# Shaping an antibody interface against a MerR family regulator

A tyrosine on a target helix, offering both a ring to lean on and a hydroxyl to hydrogen-bond with, marks this site on a MerR family transcriptional regulator from Comamonadaceae. The binder is an antibody Fv with a heavy chain (HC) and a light chain (LC).

Target sequence: MKPQPLEYTWLDARETVTVSDLSRACGLSAAELDELVEYGALQPLEQHRAERLFSAEYVMPLRSVGRLRLDFDLDLFTVALLFGYLNRIEALERQVQSLQAQLPGYELSTGEGADT

Starting design: VH: EVQLLESGGGLVQPGGSLRLSCAASGFTFDLVIMSWVRQAPGKGLEWVSSIMLTLGWIYYADSVKGRFTISRDNSKNTLYLQMNSLRAEDTAVYYCARAVYDILSQSFPLDVWGQGTTVTVSS VL: QAVLTQPASLSASPGASASLTCTLRSGISVGSYNIYWYQQKPGSPPQYLLRYKSDSNKQQGSGVPSRFSGSKDASANAGILLISGLQSEDEADYYCMIYHGLALVFGGGTKLTVL

Here is the predicted structure of the unmutated complex.
């Protein structure tokens, strides 16, 4: 399951980031990001380049998890799990929105009782 | 009451195969890390493999990669360890253990262990 | 170099204190890890004792006496299990554990003898 896209203004002109850029943006070292790749929490776009490239979509969720790491004194294993769960939640939310868009009368079902 | 019960151990020749089972009760397999940890006679604990049940992430110790496969059957609340190409150094008691993340404690202790099942690899 | 190193054995008298160390290899810092401790008596599976990250971030296992406590020695790059008021039933093997990389990593274990 891929992470959900994030909107991030300074990265709008970029579709990709290097491991160095991602490390700087999220506060995790390159070695820590490599561990997240090994866990399957991050997926690099290119396997054969001198620099690994990642989707810019990762920047905001990783920054959020990096902030949680500092605020709650988390170890890297917990960071990887939180990032994995955040990505799963975003994927499920997107799936729910897609299924809701397929239902006739979606707006009518939100107003229980129909008299309002 | 949370319980883990291993089975499937036995005597096997080098190069042989064995499948261990870990029957779980008293909890759901969601939000859980299940692990196999082994202990050779008179030796310390050695981690073998884990599965992160919600995310499906699977990890193996280098000593068993390519030979062992961890899997699960959620309908039976059972964890499996398929062991192929067995070697003498795989002789051990194999424990199944559970870690549950508690956000308040911010930890993943192996808080429940099974009794273990013994695997002996000998000609 | 092993990721976690524990002394093979330690002896102490009843009523005394025992300090069991778990040293992390160079290149990783004890400050970054939850250090988990387990007790194992002969013929039994291991039992979870406690976890220590910091004084404000620690956990005692269910039913584990308060005479068991965790700490760290940053200058030695080590986790510490302190057992005060040693009793004969504290004679056991003690293992430290961390989550590192892709793996759970155990120390080699310390056999505590209460003489």
């Amino acid at each position: 399951m891929k992470p959900q896209p994030l909107e991030y203004t300074w990265l709008d002109a970029r579709e990709t980031v290097t491991v160095s850029d991602l490390s700087r943006a999220c506060g995790l070292s390159a070695a820590e990001l490599d561990e997240l790749v090994e866990y399957g929490a991050l997926q690099p776009l290119e396997q054969h380049r001198a620099e690994r490239l990642f989707s810019a979509e990762y920047v905001m969720p990783l920054r959020s998890v990096g902030r949680l790491r500092l605020d709650f004194d988390l170890d890297l294993f917990t960071v990887a799990l939180l990032f994995g769960y955040l990505n799963r939640i975003e994927a499920l939310e997107r799936q729910v929105q897609s299924l809701q868009a397929q239902l006739p009368g979606y707006e009518l079902s939100t107003g229980e009782g129909a008299d309002t | 009451e949370v319980q883990l019960l291993e089975s499937g151990g036995g005597l096997v020749q080098p190069g042989g195969s064995l499948r261990l089972s870990c029957a779980a009760s008293g909890f759901t397999f969601d939000l859980v890390i299940m692990s196999w940890v082994r202990q050779a006679p008179g030796k310390g604990l050695e981690w073998v493999s884990s599965i992160m049940l919600t995310l499906g992430w699977i990890y193996y110790a280098d000593s068993v990669k390519g030979r062992f496969t961890i899997s699960r059957d959620n309908s039976k609340n059972t964890l499996y360890l398929q062991m192929n190409s067995l070697r003498a150094e795989d002789t051990a008691v194999y424990y199944c253990a559970r870690a549950v993340y508690d956000i308040l404690s911010q930890s993943f202790p192996l808080d429940v262990w099974g009794q273990g099942t013994t695997v002996t690899v000998s000609s | 170099q092993a990721v976690l190193t524990q002394p093979a054995s330690l002896s102490a008298s009843p009523g005394a204190s025992a300090s069991l160390t778990c040293t992390l290899r160079s290149g990783i810092s004890v400050g970054s890890y939850n250090i988990y401790w387990y007790q194992q008596k002969p013929g039994s599976p291991p039992q979870y004792l406690l976890r220590y990250k910091s004084d404000s971030n620690k956990q005692q296992g269910s039913g584990v006496p308060s005479r068991f406590s965790g700490s760290k020695d940053a200058s030695a790059n080590a986790g510490i299990l302190l057992i005060s008021g040693l009793q004969s039933e504290d004679e056991a093997d003690y293992y430290c554990m961390i989550y590192h990389g892709l793996a759970l990593v155990f120390g080699g274990g310390t056999k505590l003898t209460v003489l």

All structures and effects on binding described here come from computation, not from experiments. Numbering is sequential along each chain and follows no antibody scheme. Binder residues carry HC or LC, and all others belong to the target. Each design is compared with the parent, the best design so far.

## HC Thr54→Asp and LC Leu102→Thr

What do HC Thr54→Asp and LC Leu102→Thr do together? Predicted affinity increases, and this design becomes the parent. In CDR-H2, HC Asp54 keeps threonine's packing and hydrogen bond with Tyr85 and its backbone hydrogen bond to Arg88. In CDR-L3, LC Thr102 still touches Glu38 but leaves Tyr39. Elsewhere, HC Tyr101 reaches Tyr85 and HC Gln106 bonds to the Phe72 backbone. A negative charge near Arg88 may help, but neither mutation can be credited alone.

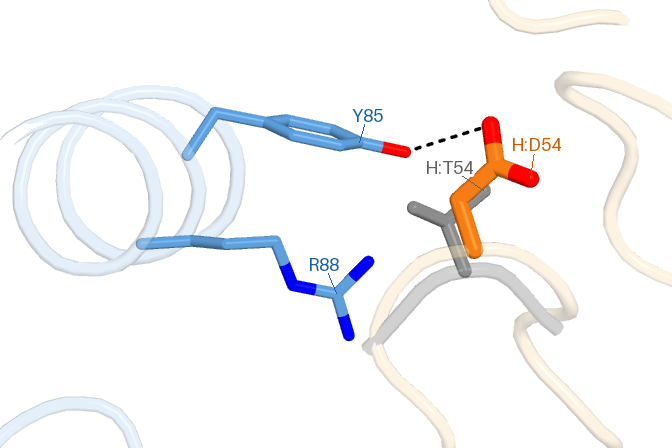
HC Thr54→Asp beside Tyr85 and Arg88, with the old side chain gray, the new one orange and target residues blue. Each close-up shows one of several predicted models, with close polar atoms joined by dashes; the text follows the consensus of the predictions, so the two can differ.

## HC Leu55→Gln

How does HC Leu55→Gln fare in CDR-H2? The modelled interaction gets much weaker. The parent's leucine rests against Leu81, Gly84 and Tyr85, a largely nonpolar stretch of helix. A polar amide probably suits that surface poorly, though the design cannot be placed reliably enough to show its contacts.

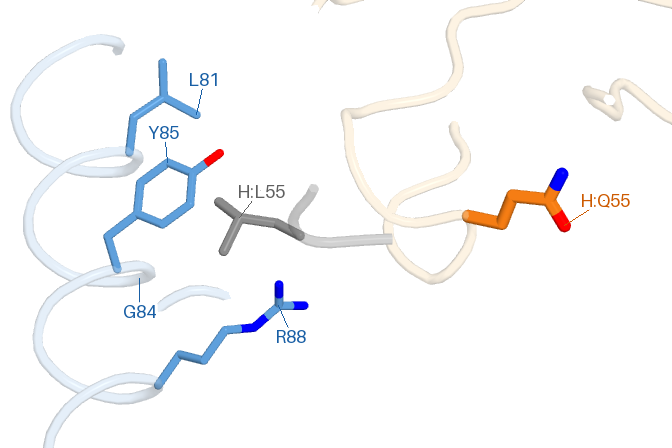
HC Leu55→Gln, laid onto the parent's pose, with Leu81, Gly84, Tyr85 and Arg88.

## HC Tyr59→Val

What follows from HC Tyr59→Val? Predicted affinity decreases. This CDR-H2 tyrosine lies against Tyr39 and hydrogen-bonds to its backbone, whereas valine makes no lasting contact. The shorter reach and missing hydroxyl likely explain the loss.

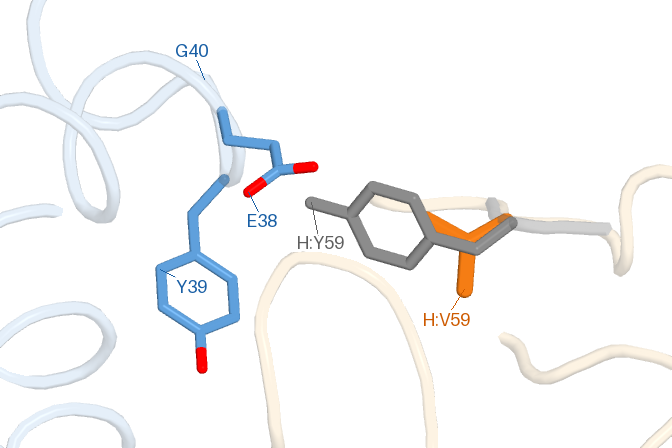
HC Tyr59→Val with Glu38, Tyr39 and Gly40.

## HC Asp54→Leu

What is the effect of HC Asp54→Leu? It is expected to reduce affinity. Leucine preserves the packing on Tyr85 and the backbone bond to Arg88, but its side chain cannot hydrogen-bond to Tyr85. This suggests a preference for a polar group here, although contacts also shift in other loops.

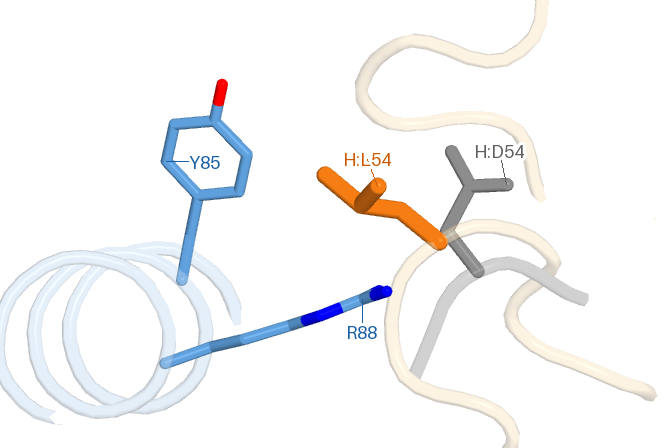
HC Asp54→Leu beside Tyr85 and Arg88.

## HC Trp57→Phe and LC Thr102→Ala

What happens when HC Trp57→Phe accompanies LC Thr102→Ala? The result is a predicted loss. In the parent, HC Trp57 of CDR-H2 spans Ala41, Ala80 and Leu81, while LC Thr102 meets Glu38. Smaller side chains may cover these surfaces less well, but the new pose is uncertain and the two effects cannot be separated.

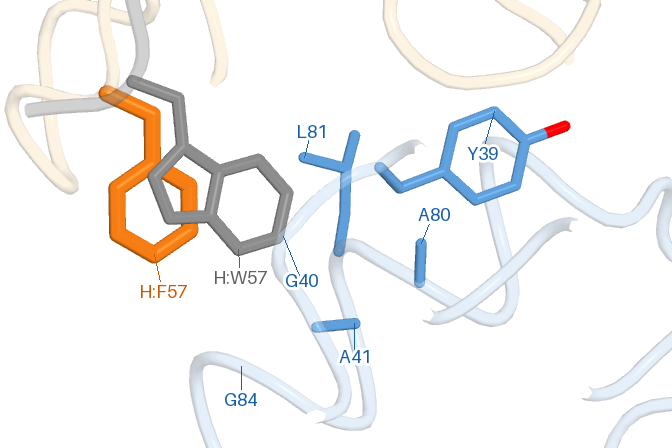
HC Trp57→Phe among Tyr39, Gly40, Ala41, Ala80, Leu81 and Gly84.

## HC Leu55→Lys and LC Gly101→Ala

How does the interface respond to HC Leu55→Lys with LC Gly101→Ala? Predicted affinity falls sharply, and no dependable pose emerges. In the parent, LC Gly101 of CDR-L3 only grazes Glu35, Glu38 and Tyr39. Lysine would bring a charge to the nonpolar patch under HC Leu55, a plausible cause, though the alanine may contribute.

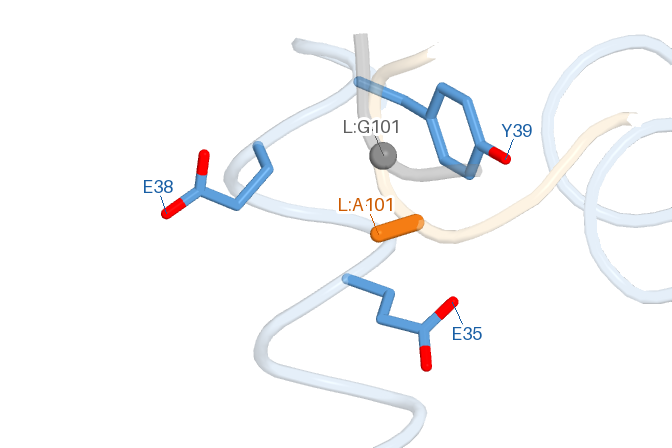
LC Gly101→Ala with Glu35, Glu38 and Tyr39.

## LC Thr102→Lys

What does LC Thr102→Lys do? Predicted affinity is about the same, so the parent stays. Threonine touches Glu38, and although lysine could in principle pair with that acid, it settles on no target residue. The threonine's contact therefore seems to contribute little.

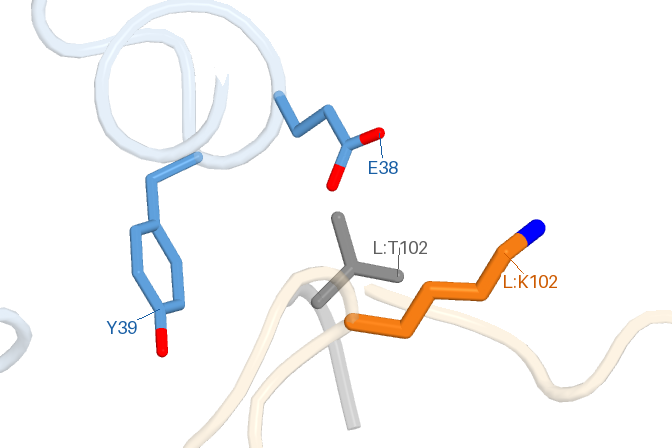
LC Thr102→Lys near Glu38 and Tyr39.

## LC Gly101→Tyr

What comes of adding a ring through LC Gly101→Tyr? The modelled interaction holds roughly steady, and the mutation is not kept. Where glycine skims the surface, tyrosine lies against Glu35 and Glu38 and makes backbone hydrogen bonds to Glu35 and Tyr39. Meanwhile, LC Tyr33 loses its bond to Glu35. There appears to be room here, but filling it brings no clear predicted gain.

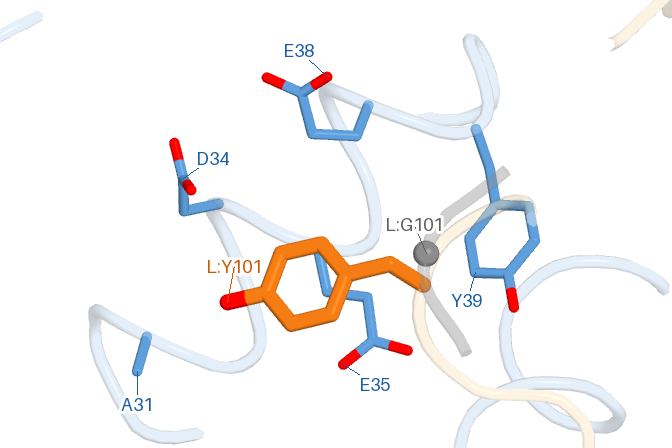
LC Gly101→Tyr with Ala31, Asp34, Glu35, Glu38 and Tyr39.

## HC Leu55→Gln and HC Tyr59→Ile

How do HC Leu55→Gln and HC Tyr59→Ile perform as a pair? They bring a large predicted loss. The design has no trustworthy pose, but it replaces both the leucine on the Leu81–Tyr85 patch and the tyrosine bonded to the Tyr39 backbone. The outcome agrees with the single mutations at these positions.

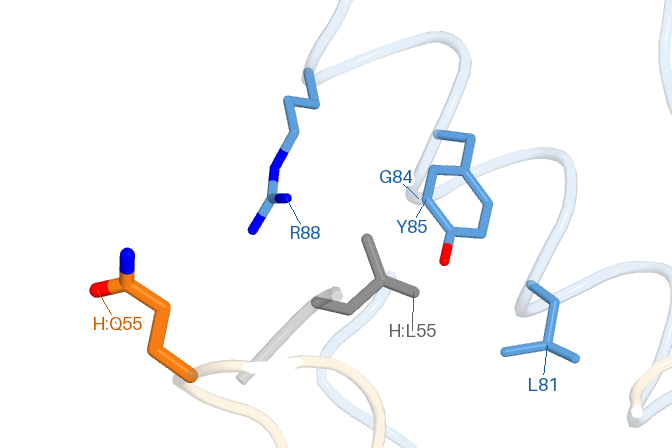
HC Leu55→Gln, overlaid on the parent's pose, beside Leu81, Gly84, Tyr85 and Arg88.

## HC Met52→Val

What does shortening a CDR-H2 side chain with HC Met52→Val do? It is expected to enhance affinity, and this design becomes the parent. Methionine contacts Phe77 and Leu81, while valine only brushes Leu81. Nearby, HC Leu31 meets Tyr85 and HC Tyr101 moves from Tyr85 to Thr78, while hydrogen bonds to Phe72 and Glu35 disappear. The smaller residue may let the loops settle better, but the contacts give no clear explanation.

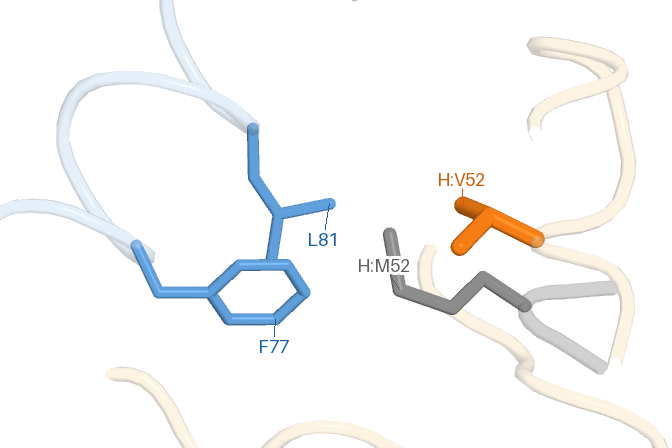
HC Met52→Val with Phe77 and Leu81.

## HC Asp54→Ala and HC Trp57→Met

Where do HC Asp54→Ala and HC Trp57→Met lead? The modelled interaction gets far weaker, and the pose is unresolved. In the parent, the aspartate touches Tyr85, and the tryptophan bridges the loop at Gly40 and Ala41 and the helix at Ala80, Leu81 and Gly84. Flexible methionine probably cannot replace that broad ring, and losing the polar aspartate may add to the cost.

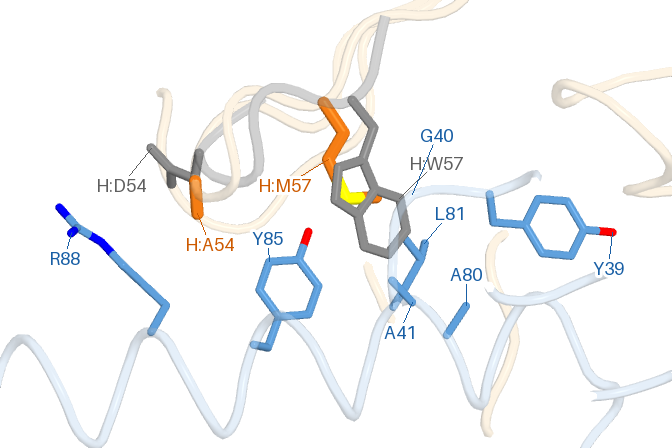
HC Trp57→Met and HC Asp54→Ala with Tyr39, Gly40, Ala41, Ala80, Leu81, Tyr85 and Arg88.

## HC Val52→Trp and HC Phe108→Trp

What if HC Val52→Trp and HC Phe108→Trp add bulk together? Predicted affinity decreases steeply. HC Trp52 now meets Phe77, while HC Trp108 in CDR-H3 touches Leu81 instead of Phe77. HC Leu53 gains contact with the helix, but HC Ile33 loses Phe77 and HC Leu31 loses Tyr85. The rearrangement suggests crowding by one or both rings.

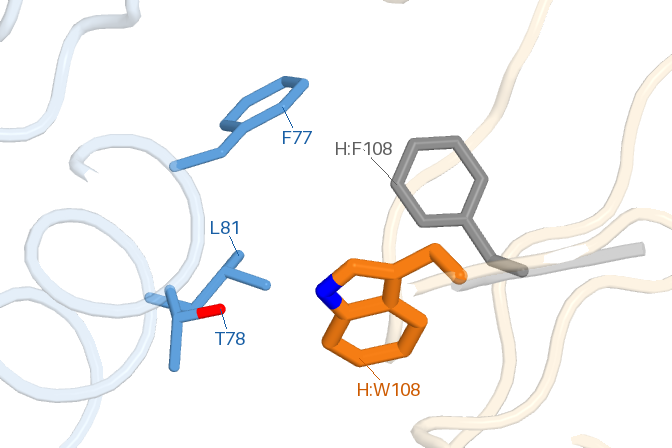
HC Phe108→Trp beside Phe77, Thr78 and Leu81.

## HC Gln106→Phe

How does CDR-H3 take HC Gln106→Phe? Predicted affinity is essentially unchanged, and the parent is retained. Glutamine touches Leu74 and Asp75 and hydrogen-bonds to Thr78 and the Asp75 backbone. Phenylalanine instead leans on Phe72 and Leu74, with a backbone bond to Thr78. Nonpolar packing may offset the lost polar contacts.

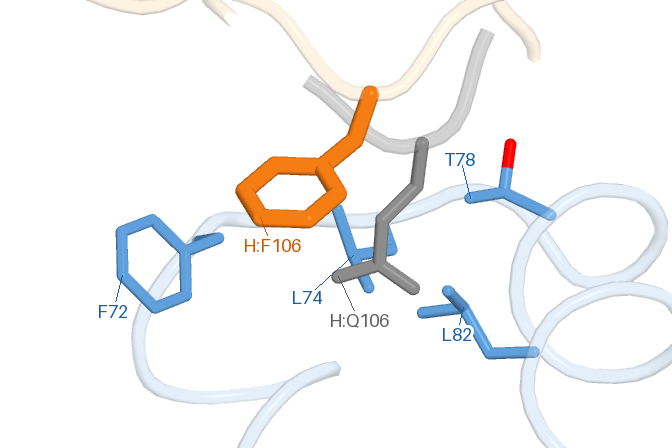
HC Gln106→Phe, with the parent laid onto the new pose, near Phe72, Leu74, Thr78 and Leu82.

## HC Trp57→Asn

What does HC Trp57→Asn do on its own? A large predicted loss follows. Asparagine holds none of tryptophan's contacts with Gly40, Ala41, Ala80, Leu81 and Gly84. These mostly small residues probably form a shallow hollow that takes a large ring to fill, consistent with the paired designs carrying phenylalanine or methionine here.

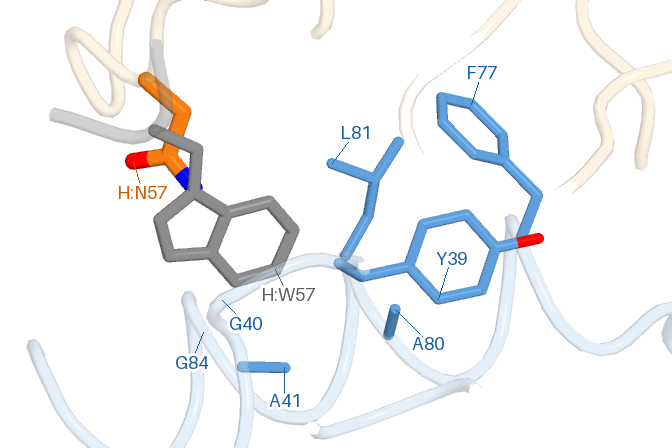
HC Trp57→Asn among Tyr39, Gly40, Ala41, Phe77, Ala80, Leu81 and Gly84.

## HC Leu53→Glu

How does HC Leu53→Glu in CDR-H2 affect the design? The modelled interaction gets weaker. Neither side chain touches the target consistently, so direct contacts do not explain it. HC Tyr101 leaves Thr78 and HC Gln106 reaches Phe72, hinting at an indirect effect.

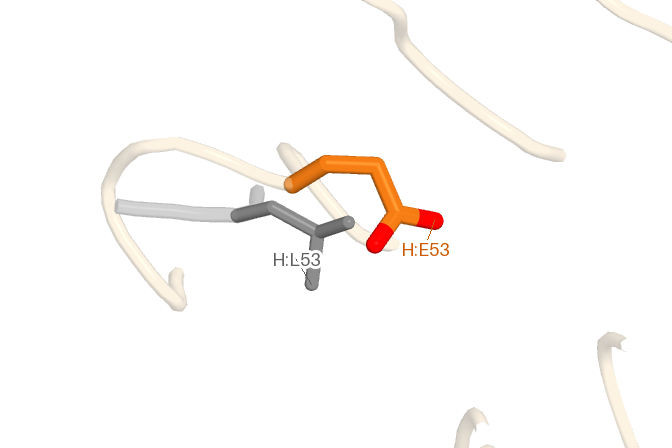
HC Leu53→Glu, with no target residue close enough to be drawn.

## HC Phe108→Asp

What results from exchanging a ring for an acid in HC Phe108→Asp? The outcome is a predicted gain, and the mutation is kept. Phenylalanine rests on Phe77, whereas aspartate has no stable target partner, so the local contacts do not account for the gain. In the new model HC Tyr101 lies against Phe77 and Leu81, suggesting that removing the ring lets CDR-H3 sit differently.

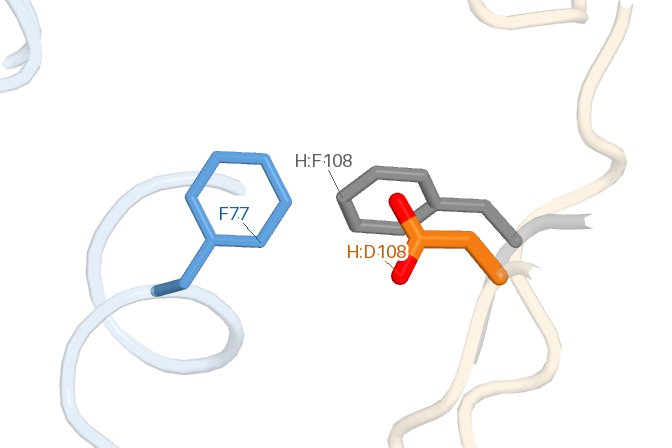
HC Phe108→Asp with Phe77.

## The resulting design

The best design combines HC Met52→Val, HC Thr54→Asp, HC Phe108→Asp and LC Leu102→Thr. Its modelled interaction is much stronger than that of the starting design, and its interface is predicted with moderate confidence.

Final sequence: VH: EVQLLESGGGLVQPGGSLRLSCAASGFTFDLVIMSWVRQAPGKGLEWVSSIVLDLGWIYYADSVKGRFTISRDNSKNTLYLQMNSLRAEDTAVYYCARAVYDILSQSDPLDVWGQGTTVTVSS VL: QAVLTQPASLSASPGASASLTCTLRSGISVGSYNIYWYQQKPGSPPQYLLRYKSDSNKQQGSGVPSRFSGSKDASANAGILLISGLQSEDEADYYCMIYHGTALVFGGGTKLTVL

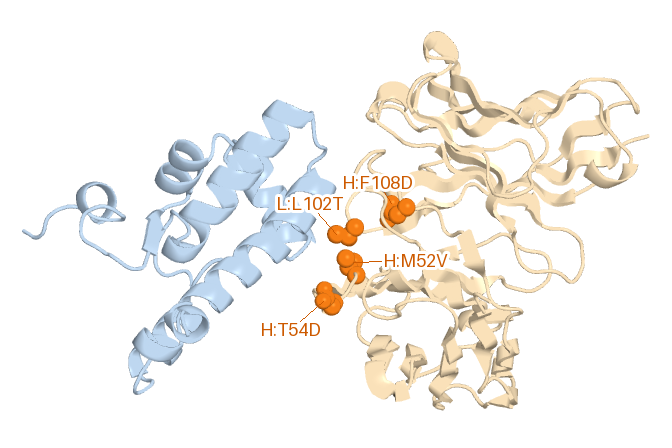
The whole final complex, with the target pale blue, the binder pale orange and side chains that differ from the start as orange spheres.

## What this target wants from a binder

The predictions favor an interface anchored by CDR-H2. HC Trp57 supplies a broad ring between the Gly40 loop and the Leu81 helix, HC Leu55 covers the nonpolar patch around Gly84, and HC Tyr59 reaches the Tyr39 backbone with a hydrogen bond. HC position 54 suits a small polar residue, and in the final model its aspartate bonds to Tyr85 and forms a salt bridge with Arg88.

Alongside these, HC Ile33, HC Tyr101 and HC Ile103 cover Phe77 and Thr78, while HC position 106 accepts glutamine or phenylalanine. The models prefer compact residues at HC positions 52 and 108, namely valine and aspartate, and tolerate the single mutations tried at LC positions 101 and 102. They disfavor polar or charged replacements for HC Leu55, smaller side chains in place of HC Trp57 or HC Tyr59, glutamate at HC position 53, and paired tryptophans at HC positions 52 and 108.